Side-chain swaps in a minibinder for a lipocalin-like protein

A phenylalanine on one of the target's strands, with a second two places along, gives this site an oily, aromatic character. The target is a lipocalin-like domain-containing protein from Spirosomataceae, and the binder is an 80-residue minibinder. Every binding verdict here rests on a prediction for the interface, and the structures too are computed, not measured.

Target: MTNRTNYCRTQLLMFVTLTLLSVACQKNEPELPLADQILGSYTVTSYKSGNASVNLPATTTTGITVTAKITSTKVTEDVASFTFIFTQTKSGIASSSNSKLENVSLKKGSNGAIEGSIGMDGISWQNNQLTLTFGDADPAKVLTIYGKKD

Starting binder: MSKEEMIKKFKEKFEKLLDESADDLEFIAEEDEDGKYYITVRKKNDPDNSFFTYFEEFDKDPKLSFFVKFFYYIFLKRKR

The predicted pose of the binder on its target:
């Protein structure tokens, strides 16, 4: 029956057309602004200075637990601020401190990572992982903090 | 040992670890529930950024020495 053959060819063309339209639409979808991509809260998994590194959370031999977080906030589509929060706790004794990188201009780097710098400080972001660098003229005093998106 | 002696010894070790003066910092010795002394370190003009450590622990554990350096550089030294 010729109708059966024509019906199969029509269905194939329709499927191919729909597939091509779907691919084209996906290729034209706008990317979120850089600040929106990195926006949110991060749990710090480690930090380093020079050749030394420490994994967090950590508990000392006297029972002080150390944790840290990074919060990214949006300033504009291409500018973000970052707050690094460090917390110690033991049995009703607590302290907390924070340090900020404000108004960091963001751009895409060569590997597709989001990067930014202000003065000697900087950030790098890829795959929901944030690296925060507090720079110094002395390389031994440069501090690097690694965070994973919550 | 008195609180004053603890603070003096802590500050000397702290300055040696960092190779810097700590005269702009406050050091507060307090007793915990078990009678052990801990030292809180903060800036005189920014008391909301502080850390604490136990006196005996501080310079005997390389991880704690690293925490002390890290905290100092990030929260107490940084400005500019």
């Amino acid at each position: 029956m010729t109708n059966r053959t024509n019906y199969c060819r029509t269905q194939l063309l329709m499927f191919v057309t729909l597939t091509l339209l779907s691919v084209a639409c996906q290729k034209n979808e706008p990317e979120l602004p850089l600040a929106d991509q990195i926006l949110g809260s991060y749990t710090v998994t480690s930090y380093k200075s020079g050749n030394a590194s420490v994994n967090l959370p950590a508990t000392t031999t006297t029972g002080i637990t150390v944790t840290a977080k990074i919060t990214s906030t949006k300033v504009t589509e291409d500018v973000a601020s970052f707050t690094f929060i460090f917390t110690q706790t033991k049995s009703g004794i607590a302290s907390s401190s924070n340090s900020k990188l404000e108004n960091v201009s963001l751009k895409k780097g060569s590997n597709g990572a989001i990067e930014g710098s202000i003065g000697m400080d900087g950030i790098s972001w890829q795959n929901n992982q944030l690296t925060l660098t507090f720079g110094d003229a002395d390389p031994a005093k440069v501090l690097t903090i690694y965070g994973k998106k919550d | 040992m008195s609180k004053e002696e603890m603070i003096k010894k802590f500050k000397e070790k702290f300055e040696k670890l960092l190779d810097e003066s700590a005269d702009d910092l406050e050091f507060i010795a307090e007793e915990d529930e078990d009678g052990k002394y801990y030292i809180t370190v903060r800036k005189k003009n920014d008391p909301d950024n502080s850390f604490f450590t136990y006196f005996e622990e501080f310079d005997k554990d390389p991880k704690l020495s690293f925490f002390v350096k890290f905290f100092y550089y990030i929260f107490l030294k940084r400005k500019r």

The binder lays its third helix against target residues Tyr47, Phe84, Phe86 and Leu143, while its third strand runs beside target Gln88 to Ser97. Swaps are always in the binder. Each mutant is made from, and compared with, the running best.

What do N49Q, V68A and I74A do together? The mutant is more likely to bind, by the model, and becomes the running best. In the helix, Ala74 gives up isoleucine's packing against target Phe84, Phe134 and Leu143 but forms a backbone hydrogen bond with Ser99, perhaps because a small residue can sit closer. Loop residue Gln49 keeps the bond to target Asn98's backbone, and position 68 has no lasting contact either way. No single swap can be credited.

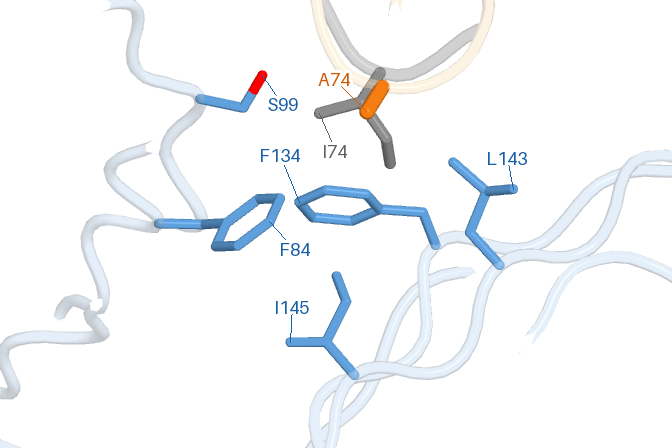
I74A beside target Phe84, Ser99, Phe134 and Leu143, with the old side chain gray, the new one orange and target residues blue. Throughout, dashed lines are the polar contacts of just the one model drawn; the text counts only contacts that most of the models share.

How does F66S fare in the same helix? The calculation has no real preference, so the running best stands. Phenylalanine lies against target Tyr47, Ser49, Ala52 and Val54, whereas serine only grazes Val54. That packing seems to contribute little.

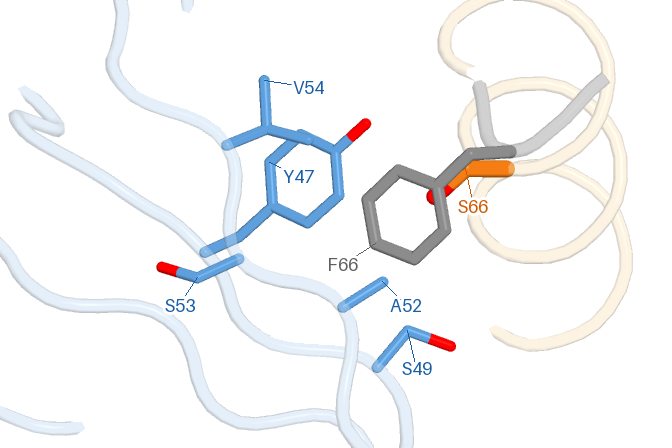
F66S near target Tyr47, Ser49, Ala52 and Val54.

What about F67L next door? It is expected to help and is carried forward. The side chain trades contact with target Val66 for contact with Phe86. Leucine is still hydrophobic, and its smaller, branched shape may fit this spot better.

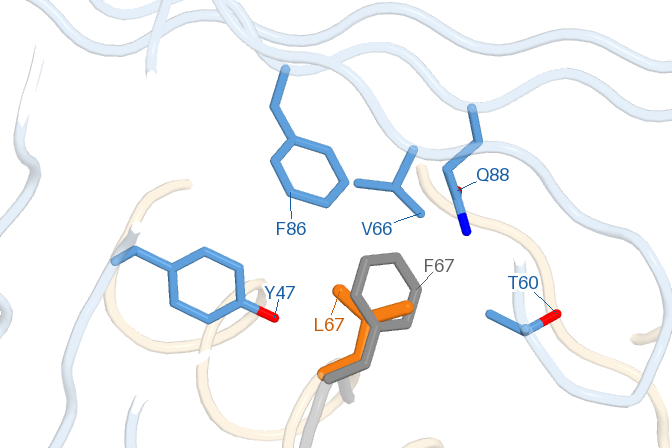
F67L among target Tyr47, Val66, Phe86 and Gln88.

What comes of pairing Y54H with A74V? The pair is strongly disfavored by the calculation. On the binder's strand, His54 stays against target Thr62 and Ile64 and hydrogen-bonds to Thr62, but loses tyrosine's packing and hydrogen bond with Lys90. Binder Asp32's salt bridge to that lysine also goes. Val74 adds contact with target Phe84 but lacks the backbone bond to Ser99. Either swap could be responsible.

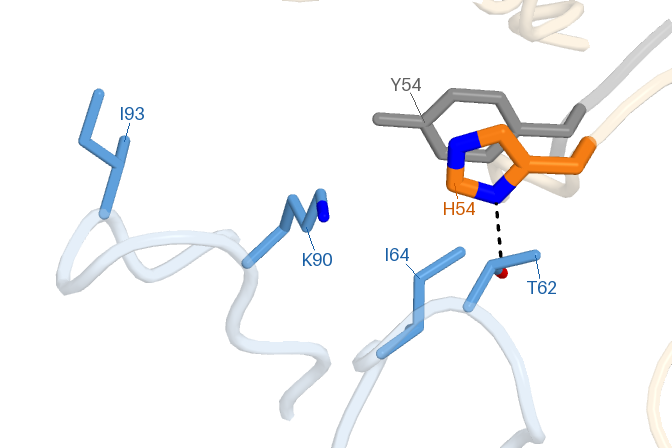
Y54H beside target Thr62, Ile64 and Lys90.

What happens with F70L, in the helix? This mutant is far less likely to bind, by the model. Leucine keeps phenylalanine's contacts with target Tyr47, Phe84, Phe86 and Leu143 but misses Ile145. It may fill this hydrophobic pocket less fully, though that is a small change for so large an effect.

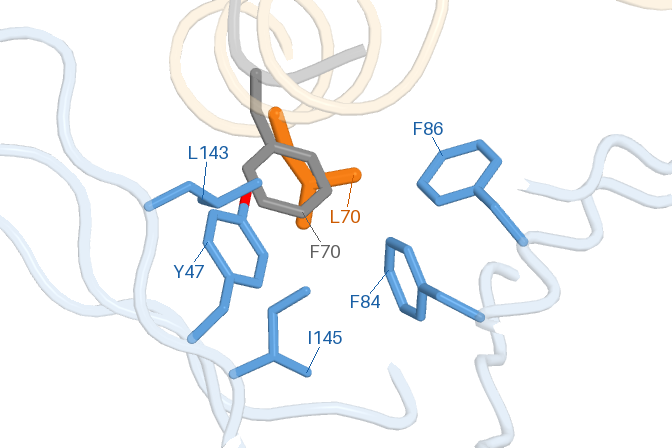
F70L among target Tyr47, Phe84, Phe86, Leu143 and Ile145.

And F75L, near the helix's end? It is expected to hurt and is dropped. Both side chains touch target Phe84, Phe86, Ser97, Asn98 and Ser99, so the contacts leave the result unexplained.

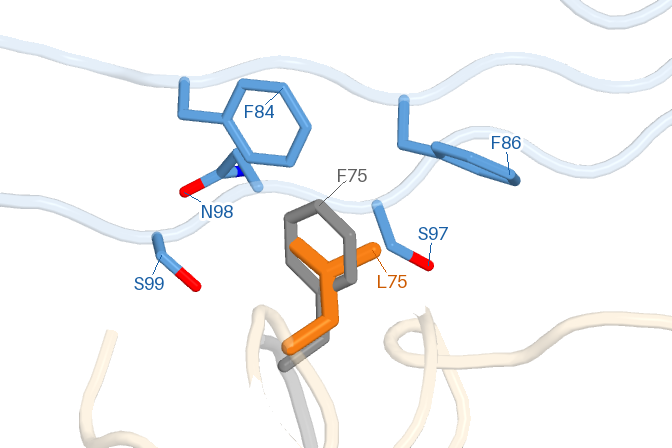
F75L beside target Phe84, Phe86 and Ser97 to Ser99.

How do Q49H, E57M and R78Q fare as a set? The calculation disfavors them. His49 keeps the bond to target Asn98 but leaves Ser97, and Met57, in the second helix, rests on Thr62 as glutamate did. Neutral Gln78, in the terminal loop, loses arginine's salt bridge to target Asp121 and its packing on Phe134. That is a plausible cost, although binder Arg80 takes over the bridge and the swaps cannot be separated.

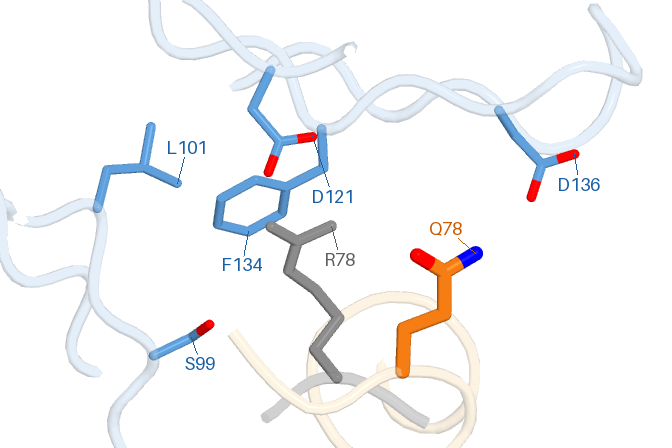
R78Q near target Asp121, Phe134 and Asp136.

What does L67K do? It leaves the design less likely to bind, by the model. Leucine's packing on target Phe86 gives way to glancing contacts with that ring and its neighbors. A charged side chain is probably ill suited to a largely nonpolar spot with no acidic partner.

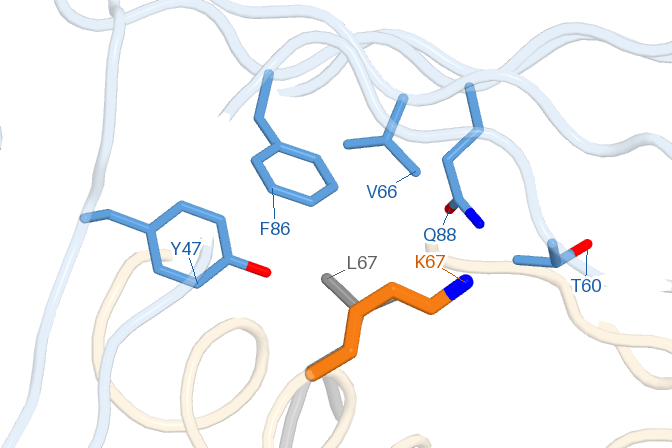
L67K among target Tyr47, Thr60, Val66, Phe86 and Gln88.

What follows from F75V? This swap is favored by the calculation and joins the running best. Of phenylalanine's partners, valine keeps only target Phe84. Meanwhile binder Phe51 gains Phe86 and Gln88, and binder Asp32 loses its bridge to Lys90. Valine's short, branched shape may let the binder settle differently in a way leucine's does not.

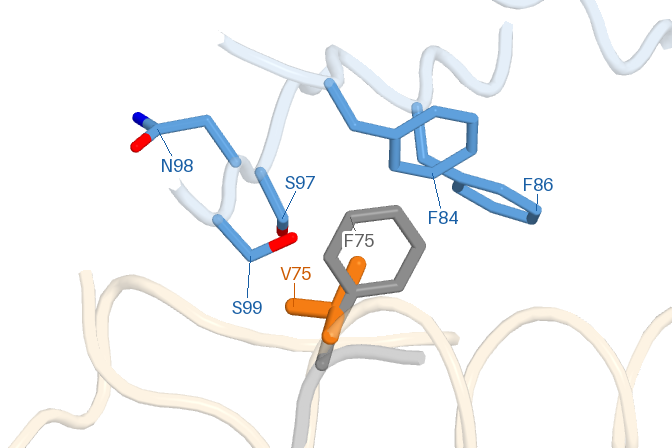
F75V beside target Phe84, Phe86 and Ser97 to Ser99.

What is the effect of K63R with R80L? Together they are expected to hurt. In the helix, Arg63 makes the same bond to target Thr59's backbone as lysine. At the chain's end, Leu80 loses only faint contacts with target Asn98 to Lys100. Neither change offers a clear cause.

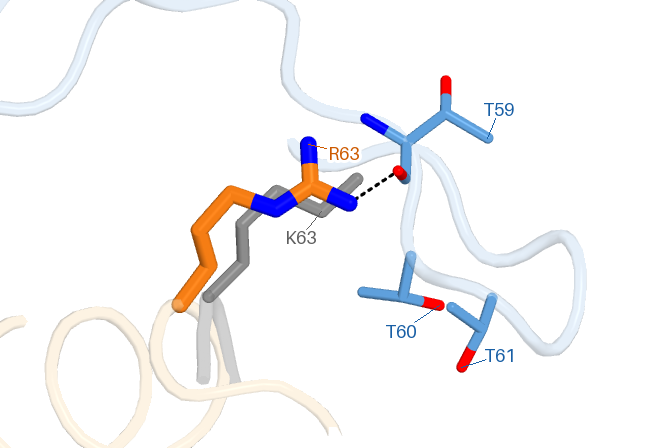
K63R beside target Thr59, Thr60 and Thr61.

How does F70L fare now that Val75 is in place? The mutant is about as likely to bind as the running best, by the model, and is not kept. Leucine lacks phenylalanine's contact with target Leu56, but this time reaches Ile145 along with the rest of the pocket. The cost of a swap appears to depend on its surroundings.

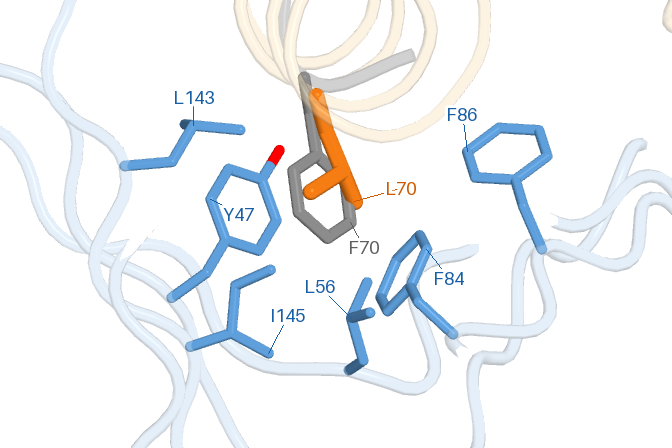
F70L among target Tyr47, Leu56, Phe84, Phe86 and Ile145.

What do F51M and F71M do together? They are expected to help, and both are carried forward. Met51, on the strand, keeps target Phe86 and releases Gln88, while Met71, in the helix, keeps Phe86 and trades Ser97 for Gln88. Binder Val75 now reaches Phe86 and Ser97, and binder Asp19 gains a backbone hydrogen bond with Lys141. Flexible methionines may fit around Phe86 more easily than rigid rings, though their separate shares are unknown.

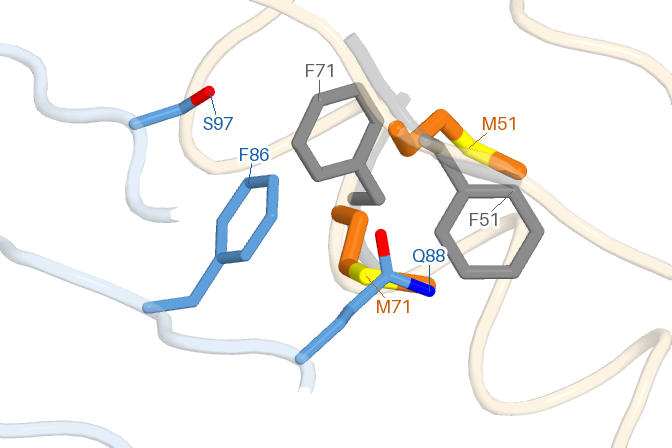
F51M and F71M around target Phe86, Gln88 and Ser97.

What about Q49N, restoring the starting residue? It is strongly disfavored by the calculation. Asparagine keeps glutamine's contacts with target Ser97 and Asn98, but binder Ser50 loses its backbone bond to Ser97, and binder Asp19 and Glu20 lose contacts with Lys141. The shorter side chain may alter how the whole binder sits.

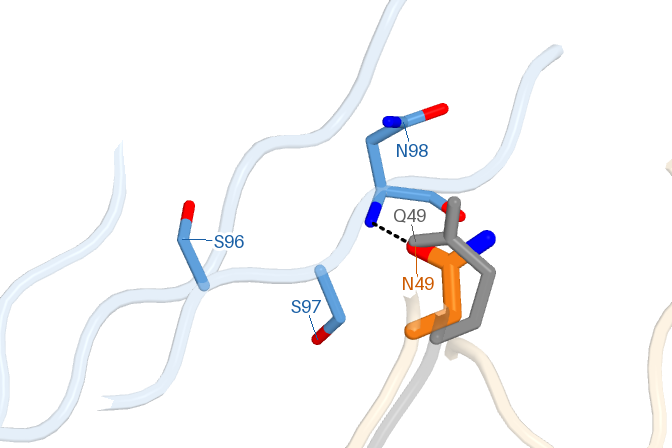
Q49N beside target Ser96, Ser97 and Asn98.

How does the helix take M71G, Y73Q and V75Y? The mutant is much less likely to bind, by the model, and the binder shifts on the target. Gly71 leaves target Phe86 and Gln88, Gln73 leaves Lys141 and Leu143, and Tyr75 merely brushes Ser99 where valine met Phe84, Phe86, Ser97 and Asn98. The combined loss of packing is a likely cause, and glycine may also loosen the helix.

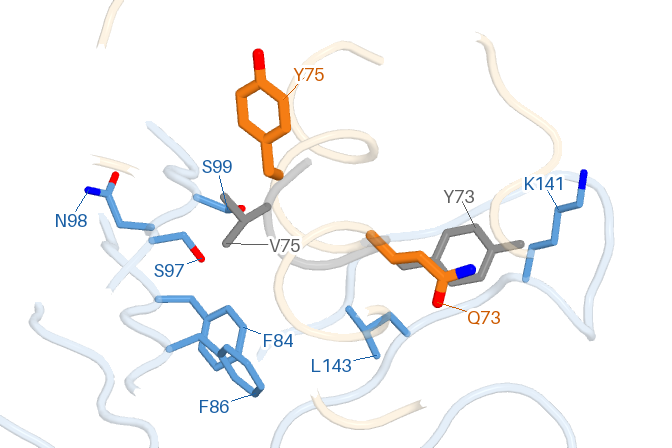
V75Y and Y73Q near target Phe84, Phe86, Ser99, Lys141 and Leu143.

What results from M71Q, A74P and K77R? They are expected to hurt badly. Polar Gln71 keeps target Phe86 but loses Gln88, and Arg77 fails to keep lysine's salt bridge to Asp136. Pro74 retains alanine's contacts and adds target Leu143, but proline tends to distort a helix. Any of these could contribute.

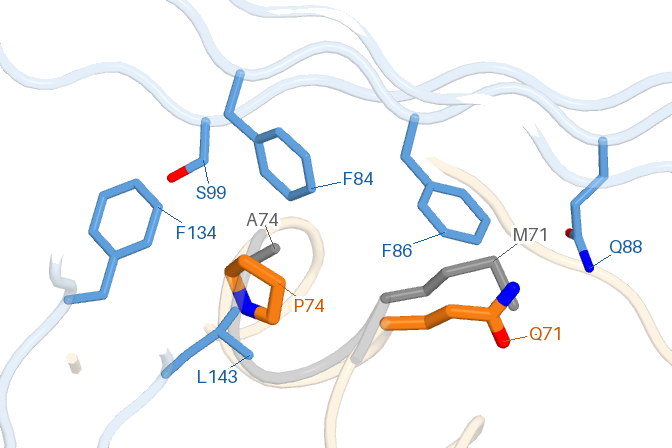
A74P and M71Q near target Phe84, Phe86, Gln88 and Phe134.

What if D48S, F66S and F70L are combined? The calculation disfavors the set. Loop position 48 only skims target Ser96 and Ser97 either way. Ser66 adds a hydrogen bond with Tyr47 but leaves Ala52 and Val54, and Leu70 trades Leu56 for Phe86. Each ring has been removed alone at no clear cost in some earlier design, so losing both may be too much, though D48S or the changed background could matter too.

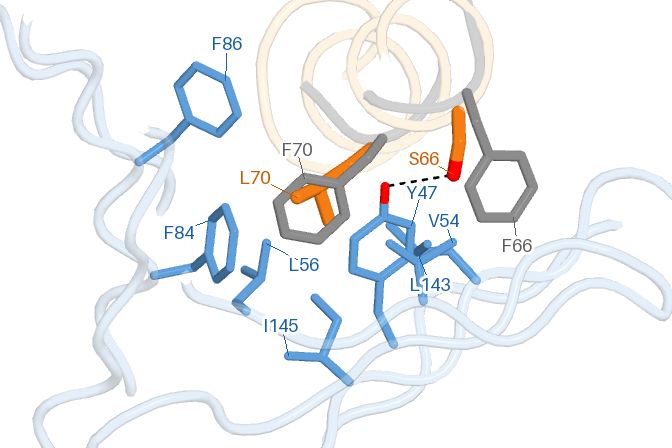
F70L and F66S near target Tyr47, Val54, Leu56 and Phe86.

What does D19R do in a binder loop? It makes binding far less likely, by the model. Aspartate sits near the like charge of target Asp138, so a positive residue might seem attractive. Yet arginine forms no salt bridge there and loses the backbone bond to target Lys141, whose charge may repel it.

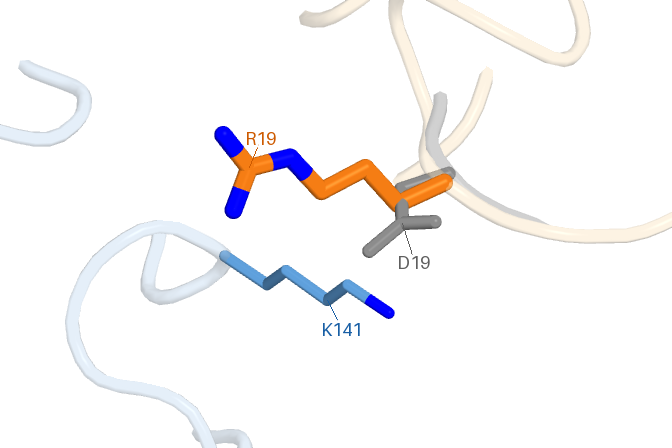
D19R beside target Lys141.

And D19Y at the same position? This too is expected to hurt greatly. Tyrosine hardly meets target Lys141, and the backbone bond is again missing. Since tyrosine is uncharged, repulsion cannot explain both results, and aspartate's small size or negative charge more likely helps position this loop.

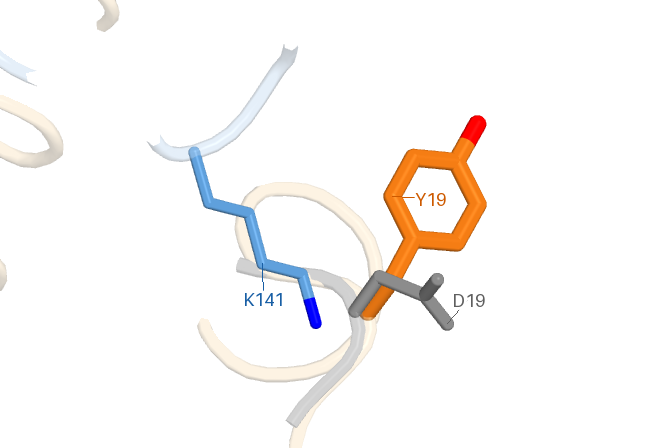
D19Y beside target Lys141.

How do D61F and F70Y fare together? They are heavily disfavored by the calculation. Aspartate, in a loop, hydrogen-bonds to both the side chain and the backbone of target Thr61, whereas Phe61 makes no lasting contact. Tyr70 trades target Leu56 for Phe86 and brings a hydroxyl into an oily pocket. Both are plausible costs, and neither is tested alone.

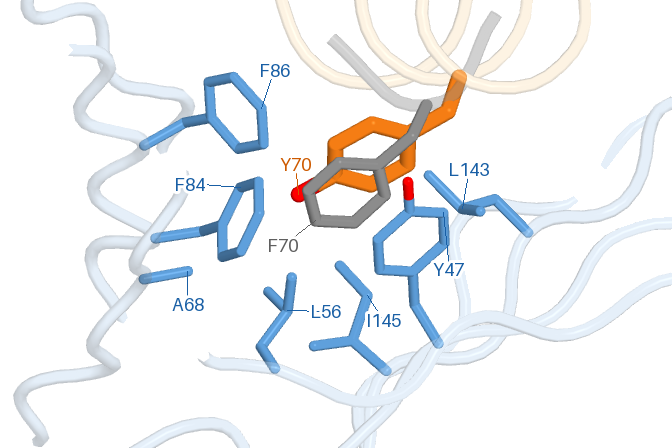
F70Y among target Tyr47, Leu56, Phe84, Phe86 and Leu143.

The best design overall carries N49Q, F51M, F67L, V68A, F71M, I74A and F75V. It is far more likely to bind than the start, by the model, and its interface is predicted with confidence.

Final binder: MSKEEMIKKFKEKFEKLLDESADDLEFIAEEDEDGKYYITVRKKNDPDQSMFTYFEEFDKDPKLSFLAKFMYYAVLKRKR

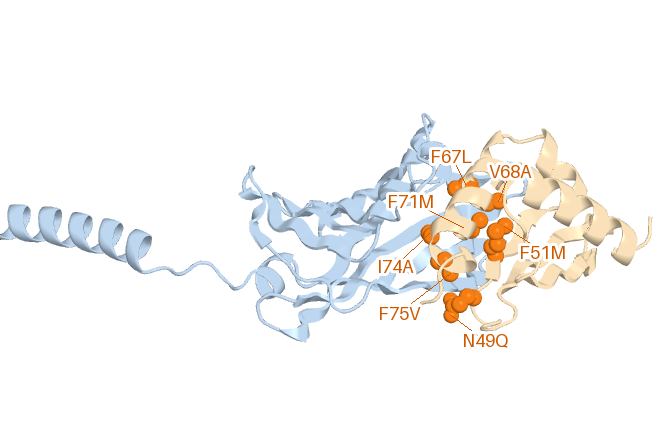
The final complex, with the target pale blue, the binder pale orange and the side chains that differ from the start as orange spheres.

For this target, the predictions favor a hydrophobic helix face of carefully sized side chains against Tyr47, Phe84, Phe86, Phe134 and Leu143. On the binder, that means leucine at 67, valine at 75 and phenylalanine at 70, where leucine is tolerated in only one setting. The methionine pair at 51 and 71 is favored around target Phe86. Binder Ala74 and Tyr73 complete the face, though neither is tested alone, and the ring at 66 appears to matter less.

Around that core, the predictions favor binder Gln49 beside target Ser97 and Asn98, and binder Asp19 beside Lys141. With less certainty, since they are changed only in groups, they favor keeping binder Tyr54 against Lys90, Asp61 against Thr61, and Lys77 and Arg78 paired with Asp136 and Asp121. They weigh against lysine at 67, leucine at 75, asparagine at 49, arginine or tyrosine at 19, and the combinations that put glycine or proline into the helix.